User: The target is a bacterial TrmO family methyltransferase.

Target sequence: MIILKPNGYVYNSIDEPTDDNWNKVTSIIKLDNNFSKEALIGLNEFSHVEIFFHFHKLDDSKICTAARHLRNNKSFPKVDVFAQRGKNRPNKIGAAICKLIKVEDMSLEINGLDAINGTPVLDIKPVFREYQPQNVEQPAWVSELMKDYF

Starting minibinder, 92 residues: GDGDDDDDDERAQEMMFAFHDEMMSEAMEEFAARNPNASREDVHRALRREYRAFKRRRGVDGDDDSEAENSLFDRFFVVLYEYYQRIVEKNQ

Predicted starting complex, target first:
Amino acid sequence: MIILKPNGYVYNSIDEPTDDNWNKVTSIIKLDNNFSKEALIGLNEFSHVEIFFHFHKLDDSKICTAARHLRNNKSFPKVDVFAQRGKNRPNKIGAAICKLIKVEDMSLEINGLDAINGTPVLDIKPVFREYQPQNVEQPAWVSELMKDYF
Amino acid sequence: GDGDDDDDDERAQEMMFAFHDEMMSEAMEEFAARNPNASREDVHRALRREYRAFKRRRGVDGDDDSEAENSLFDRFFVVLYEYYQRIVEKNQ
């Protein structure tokens, strides 16, 4: 059994799920009071951070356990949970690379986090250039799926 | 920092996060109705007044114009103003 505890919570303007315009969303992540103010030392030197978060409002009955057409639309291919990034997944873990705007006190201000207000944060990592692949290829359906998302 | 500054900063942050929670849960709709078609500057002033009133209801001393207090509010104003705009846009 693996137990994950939130490191903090998301504060933003998005009170319900949306599929659009995440590049326009500013979020503040407040670290749990269990951390010291030194927990974020050094993070300001990075332009981007990766945020791991939990889809905490997802009902377990909605978890995808078999390959399905994306958005229940037969014009999209039938894929299973690991070939997609949707929230209906076994451990409900989301991940987003976000622009880091500012680190102050026990919080950080970021742009582009596709998580709603109140979302628990599971981990924060700086983005290293060496982890970023070059010349990424993807199926054409991903481009259609994502066209208005950011 | 010393211990007093750290405690004041933590308490100020908790108050600001609590204010954000109140605005997100129910109060922004009423605020937007009282402040239709307001400029960003007018919204900033009005929300700051709301925050001061929120603190008073919780027994916290009045306004503090320190650079740190202003910076904290302005950071959250970005988020609150985005929400205000979404509410105004939804009501159109």

Where does the binder sit?

Advisor: Its first and fourth helices lie across target strands carrying Tyr11, Thr26, Ile28, Lys30 and Glu104, and reach loop residues including Ser13, Asp15 and Asp105. All structures and binding effects here are computed predictions, not experimental findings.

User: What happens with binder mutations p.Arg75Lys and p.Phe76Pro?

Advisor: Both original residues, in helix 4, touch target Ile28, and Arg75 also forms a salt bridge to target Glu104 and a hydrogen bond to Ser107. The variant ranks far lower than the start, which remains the current lead. No reliable placement emerges, possibly because proline disrupts the helix.

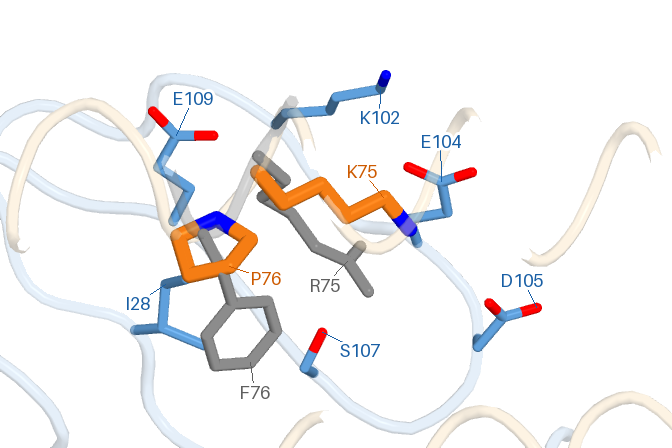
Mutations p.Arg75Lys and p.Phe76Pro overlaid on the earlier pose, with old side chains gray, new ones orange, and target residues including Ile28 and Glu104 blue. The close-ups each come from a single predicted structure, whose polar contacts are dashed; the text follows the consensus of the predictions, so the two can differ.

User: And p.Arg75Met alone?

Advisor: This replaces the same arginine, with its polar links to target Glu104 and Ser107. The modelled interaction gets stronger, making this the current lead. Methionine lies against target Ile28, Lys102, Glu104, Ser107, Leu108 and Glu109, suggesting that broad nonpolar packing outweighs the salt bridge.

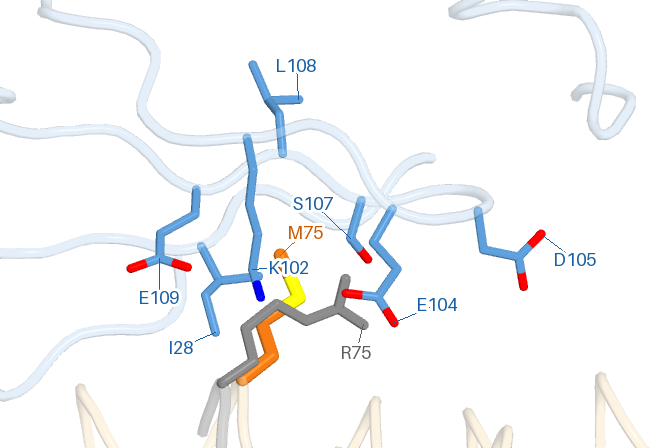
Mutation p.Arg75Met among target Ile28, Lys102, Glu104 and Glu109.

User: What about p.Glu82Tyr?

Advisor: Glu82, in helix 4, hydrogen-bonds to both the backbone and side chain of target Thr26. The mutation is predicted to be very harmful and is dropped. The binder's position becomes uncertain; a bulky ring probably cannot reproduce that bonding geometry.

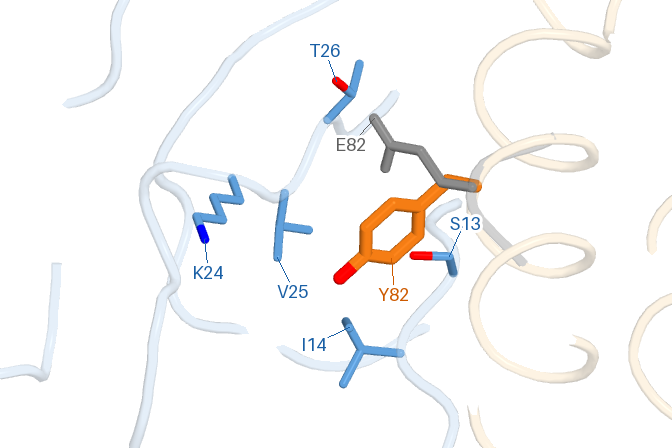
Mutation p.Glu82Tyr overlaid on the earlier pose, near target Lys24, Val25 and Thr26.

User: How do p.Glu14Lys and p.Ser71Arg fare?

Advisor: Glu14, in helix 1, grazes target Asn33, while Ser71, in helix 4, hydrogen-bonds to target Glu104. The ranking is about the same, so neither is kept. Lys14 remains marginal, and Arg71 forms a salt bridge with target Glu104, perhaps merely exchanging one polar contact for another.

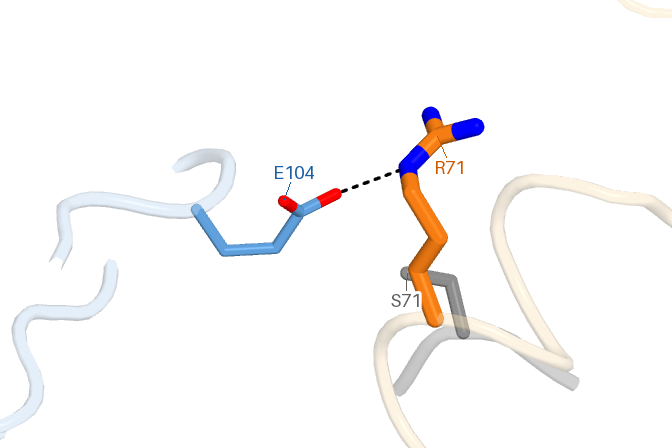
Mutation p.Ser71Arg beside target Glu104.

User: And p.Gln13Ser with p.Tyr83Arg?

Advisor: Gln13, in helix 1, hydrogen-bonds to target Asp105. Tyr83, in helix 4, touches target Ser13 and hydrogen-bonds to Asp15. This variant ranks higher and becomes the current lead. The new serine only brushes target Lys30, but Arg83 forms a salt bridge with target Asp15 and bonds to the target's Ser13 backbone, a bond binder Arg86 loses. The charge pairing may explain the gain, though neither mutation is tested alone.

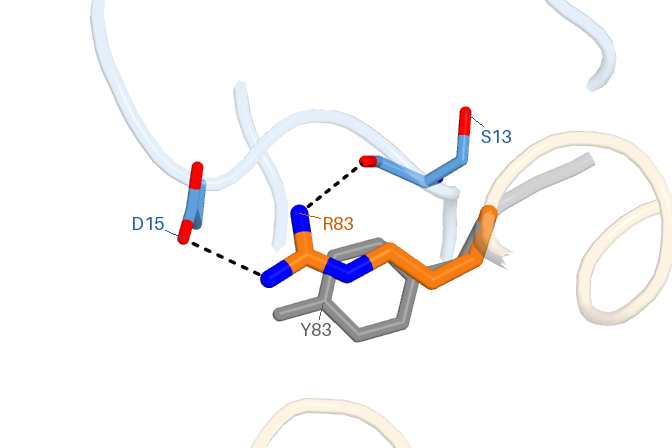
Mutation p.Tyr83Arg with target Ser13 and Asp15.

User: What does p.Glu14Asp do?

Advisor: Glu14 still makes only glancing contact with target Asn33. Shortening it is predicted to be harmless, without advantage, and the current lead stands. Asp14 gains a salt bridge to target Lys30, whose benefit may be offset by the cost of displacing water.

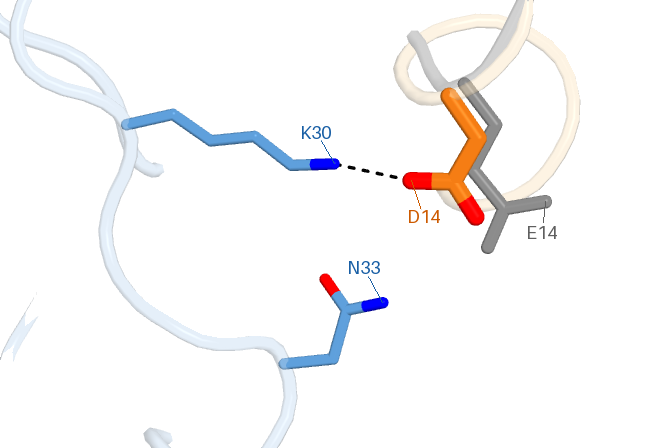
Mutation p.Glu14Asp near target Lys30 and Asn33.

User: How about p.Ala68Phe and p.Phe76Val?

Advisor: Both are in helix 4, where Ala68 has no lasting target contact and Phe76 rests on target Ile28. The pair is predicted to be helpful, and both carry forward. Phe68 reaches target Asp105, while Val76 still meets Ile28. Added packing at one position, reduced bulk at the other, or both could be responsible.

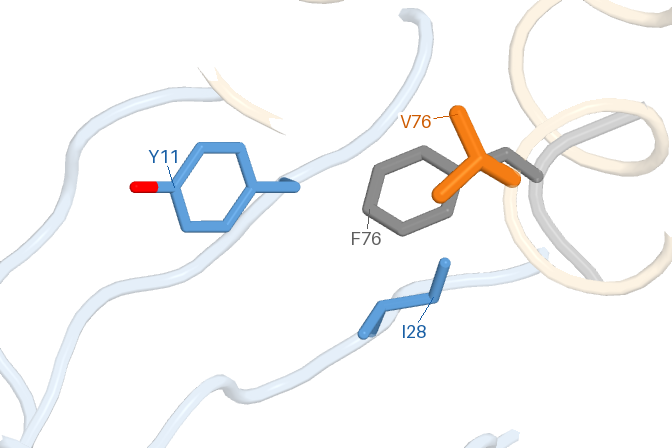
Mutation p.Phe76Val beside target Tyr11 and Ile28.

User: What if p.Glu14Asp, p.Met24Ala, p.Asp65Glu and p.Val78Arg come together?

Advisor: Glu14 now hydrogen-bonds to target Asn33, and Met24, also in helix 1, covers target Ser13, Asp15 and Asn117. Binder loop residue Asp65 has no regular partner, while Val78, in helix 4, touches target Thr26. The combination ranks better and becomes the current lead.

Asp14 keeps the hydrogen bond and pairs with target Lys30. Arg78 forms a salt bridge with target Glu109, despite the positive Lys102 nearby. Ala24 makes little contact, and Glu65 nothing lasting. Since p.Glu14Asp alone is neutral in an earlier lead, Arg78 is a plausible contributor, but its effect is not isolated.

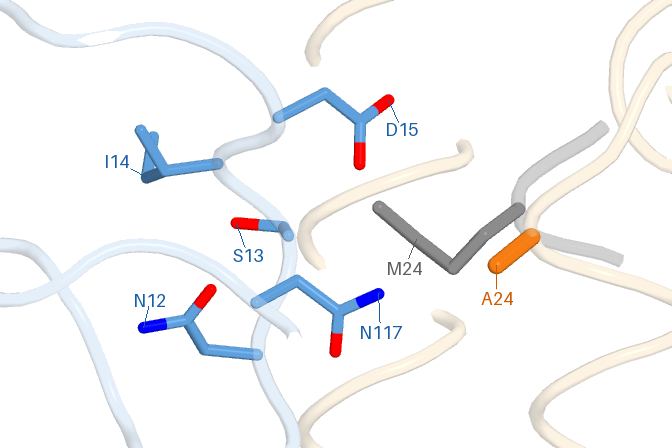
Mutation p.Met24Ala near target Ser13, Asp15 and Asn117.

User: What follows from p.Phe17Ile?

Advisor: Phe17, in helix 1, spans target Tyr11, Ile28 and Lys30. The modelled interaction gets weaker, so phenylalanine stays. Isoleucine retains target Tyr11 and Lys30 but misses Ile28, which suggests that the longer, flat ring covers this patch better.

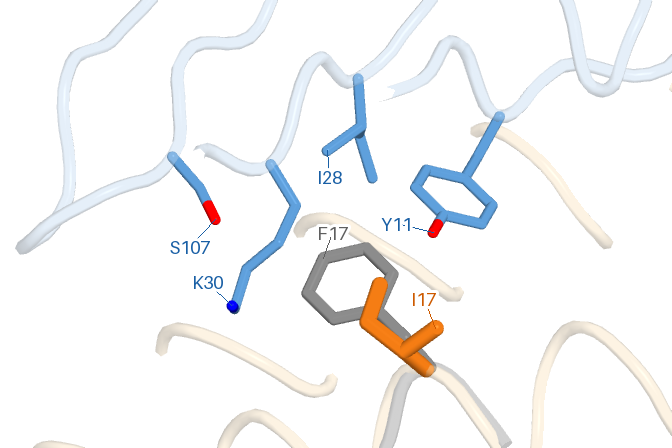
Mutation p.Phe17Ile facing target Tyr11, Ile28 and Lys30.

User: And p.Asp6Leu, p.Glu10Lys, p.Phe17Gln and p.Phe68Ala?

Advisor: In helix 1, Asp6 touches target Lys37, Glu10 hydrogen-bonds to target Asn33, and Phe17 covers the patch just described. Phe68 lies on target Glu104 and Asp105. This variant ranks much worse and is set aside. Leu6 disengages, Lys10 shifts to target Met106, and Ala68 hardly reaches target Glu104. Gln17 hydrogen-bonds to target Tyr11 but loses Ile28. Removing both aromatic rings is a likely cause, although the charge changes may contribute.

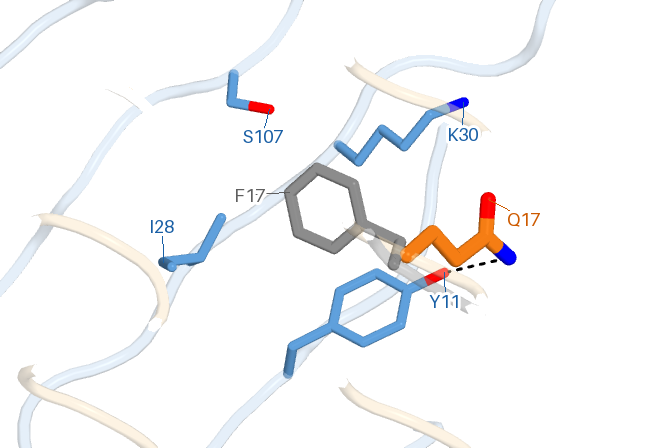
Mutation p.Phe17Gln with target Tyr11, Ile28 and Lys30.

User: What about p.Asp6Ala, p.Asp21Pro, p.Phe68Ala and p.Arg86Val?

Advisor: Asp6 and Phe68 start with those same contacts. Asp21, in helix 1, skims target Tyr11, and Arg86, in helix 4, hydrogen-bonds to target Ser13 and leans on Ile14. The modelled interaction gets far weaker, so none is retained. Both alanines make only faint contact, while Pro21 and Val86 hold on to nothing in the target. Lost packing and a proline-strained helix could each matter.

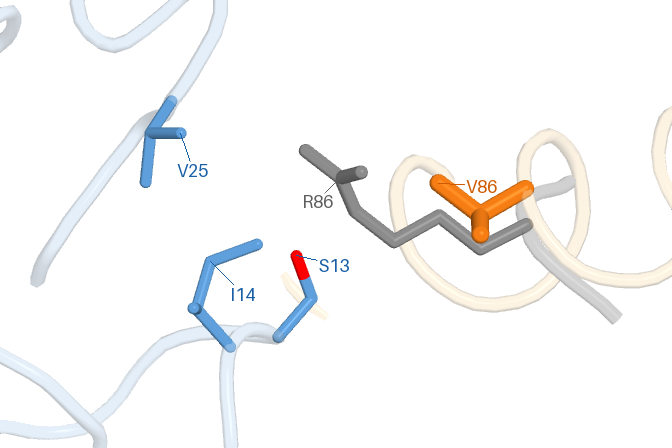
Mutation p.Arg86Val near target Ser13, Ile14 and Val25.

User: How does a variant with p.Phe17Trp, p.Arg78Met, p.Glu82Asp and p.Arg83Leu do?

Advisor: Phe17 covers the target's Tyr11 patch, Glu82 bonds to target Thr26, and Arg78 and Arg83 pair with target Glu109 and Asp15, respectively. It ranks far lower, leaving the current lead in place. There is no dependable bound arrangement, so contacts cannot identify the cause. Removing both positive charges, shortening the acid and enlarging the ring are all candidates.

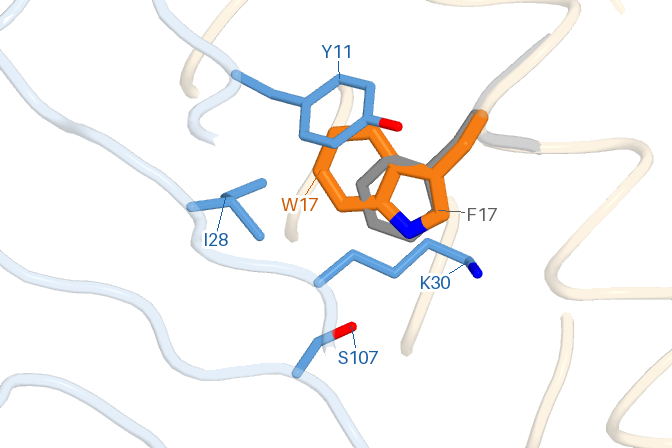
Mutation p.Phe17Trp overlaid on the earlier pose, by target Tyr11, Ile28 and Lys30.

User: And p.Asp21Gln, p.Phe68Arg, p.Met75Val and p.Arg86Lys?

Advisor: Asp21 skims target Tyr11, Phe68 covers target Glu104 and Asp105, Met75 spans target Ile28, Lys102, Glu104 and Glu109, and Arg86 meets target Ser13 and Ile14. The set is predicted to be strongly harmful and is discarded. Gln21 rests on target Tyr11, and Lys86 bonds to the target's Ser13 backbone. Arg68 pairs with target Asp105 but approaches the positive Lys37, while Val75 loses target Lys102 and Glu109. Reduced packing and charge repulsion may outweigh the new contacts.

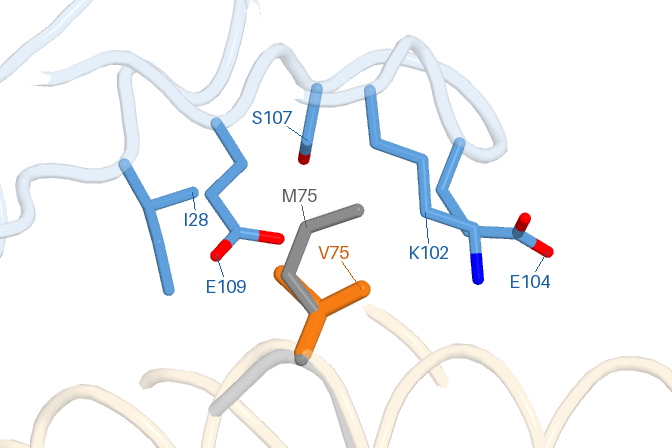
Mutation p.Met75Val among target Ile28, Lys102, Glu104 and Glu109.

User: What does p.Glu82Gln change?

Advisor: It removes the charge from the residue bonded to target Thr26. The ranking is essentially unchanged, and Glu82 stays. Glutamine preserves those hydrogen bonds and adds one to the target's Lys24 backbone, so shape and hydrogen bonding appear to matter more here than charge.

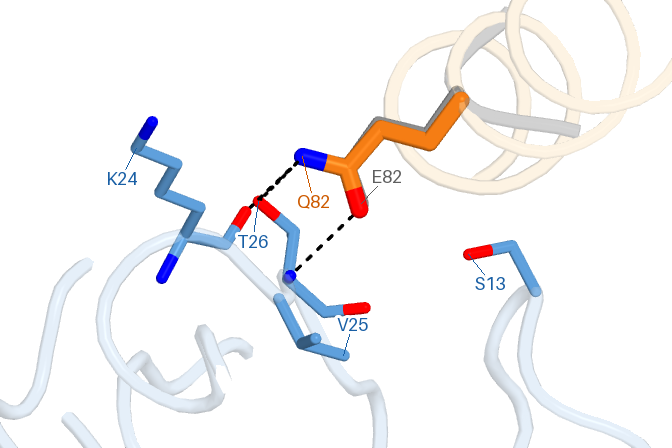
Mutation p.Glu82Gln beside target Lys24 and Thr26.

User: And p.Asp2Gly with p.Arg34Ala?

Advisor: Neither Asp2, in helix 1, nor Arg34, in helix 2, consistently contacts the target. The pair is predicted to be harmless but brings no gain and is not adopted. The replacements also stay clear of the target, which probably explains the result.

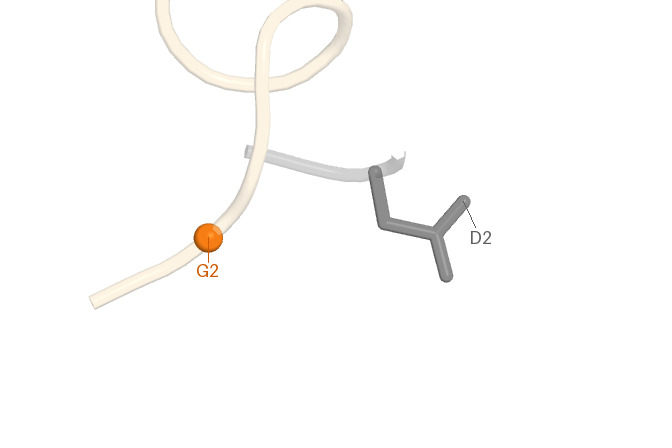
Mutation p.Asp2Gly with the old binder overlaid on the new pose and no target residue near enough to draw.

User: Which design ranks highest overall?

Advisor: The one carrying p.Gln13Ser, p.Glu14Asp, p.Met24Ala, p.Asp65Glu, p.Ala68Phe, p.Arg75Met, p.Phe76Val, p.Val78Arg and p.Tyr83Arg. It ranks far better than the start, with a confidently predicted interface.

Final sequence: GDGDDDDDDERASDMMFAFHDEMASEAMEEFAARNPNASREDVHRALRREYRAFKRRRGVDGDDESEFENSLFDMVFRVLYERYQRIVEKNQ

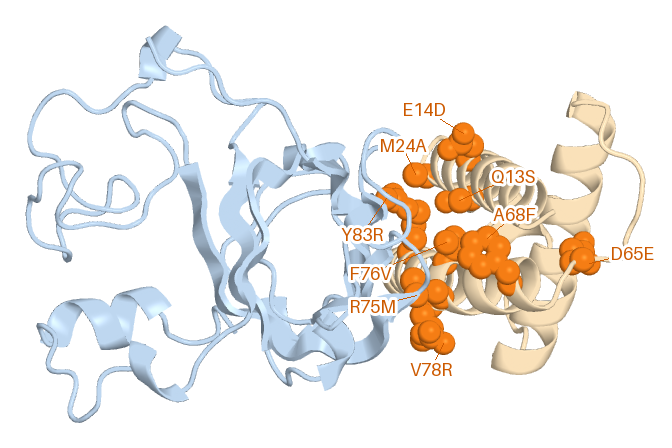
The final complex, with the target pale blue, the binder pale orange and side chains that differ from the start as orange spheres.

User: What does this target want from a binder?

Advisor: The predictions favor nonpolar packing around target Ile28, flanked by polar contacts. The clearest evidence supports phenylalanine at binder position 17, a long, flexible methionine at 75, and glutamate or glutamine at 82 to hydrogen-bond with target Thr26.

Combined mutations give less certain support for phenylalanine at binder position 68, arginines at 78 and 83 facing target Glu109 and Asp15, and keeping binder Arg86 beside target Ser13 and Ile14.

On the binder, the predictions argue against isoleucine at 17 and tyrosine at 82 and, more tentatively, against prolines within the contacting helices or small side chains at 68 and 75. They do not reward every added salt bridge, especially one that comes at the expense of packing.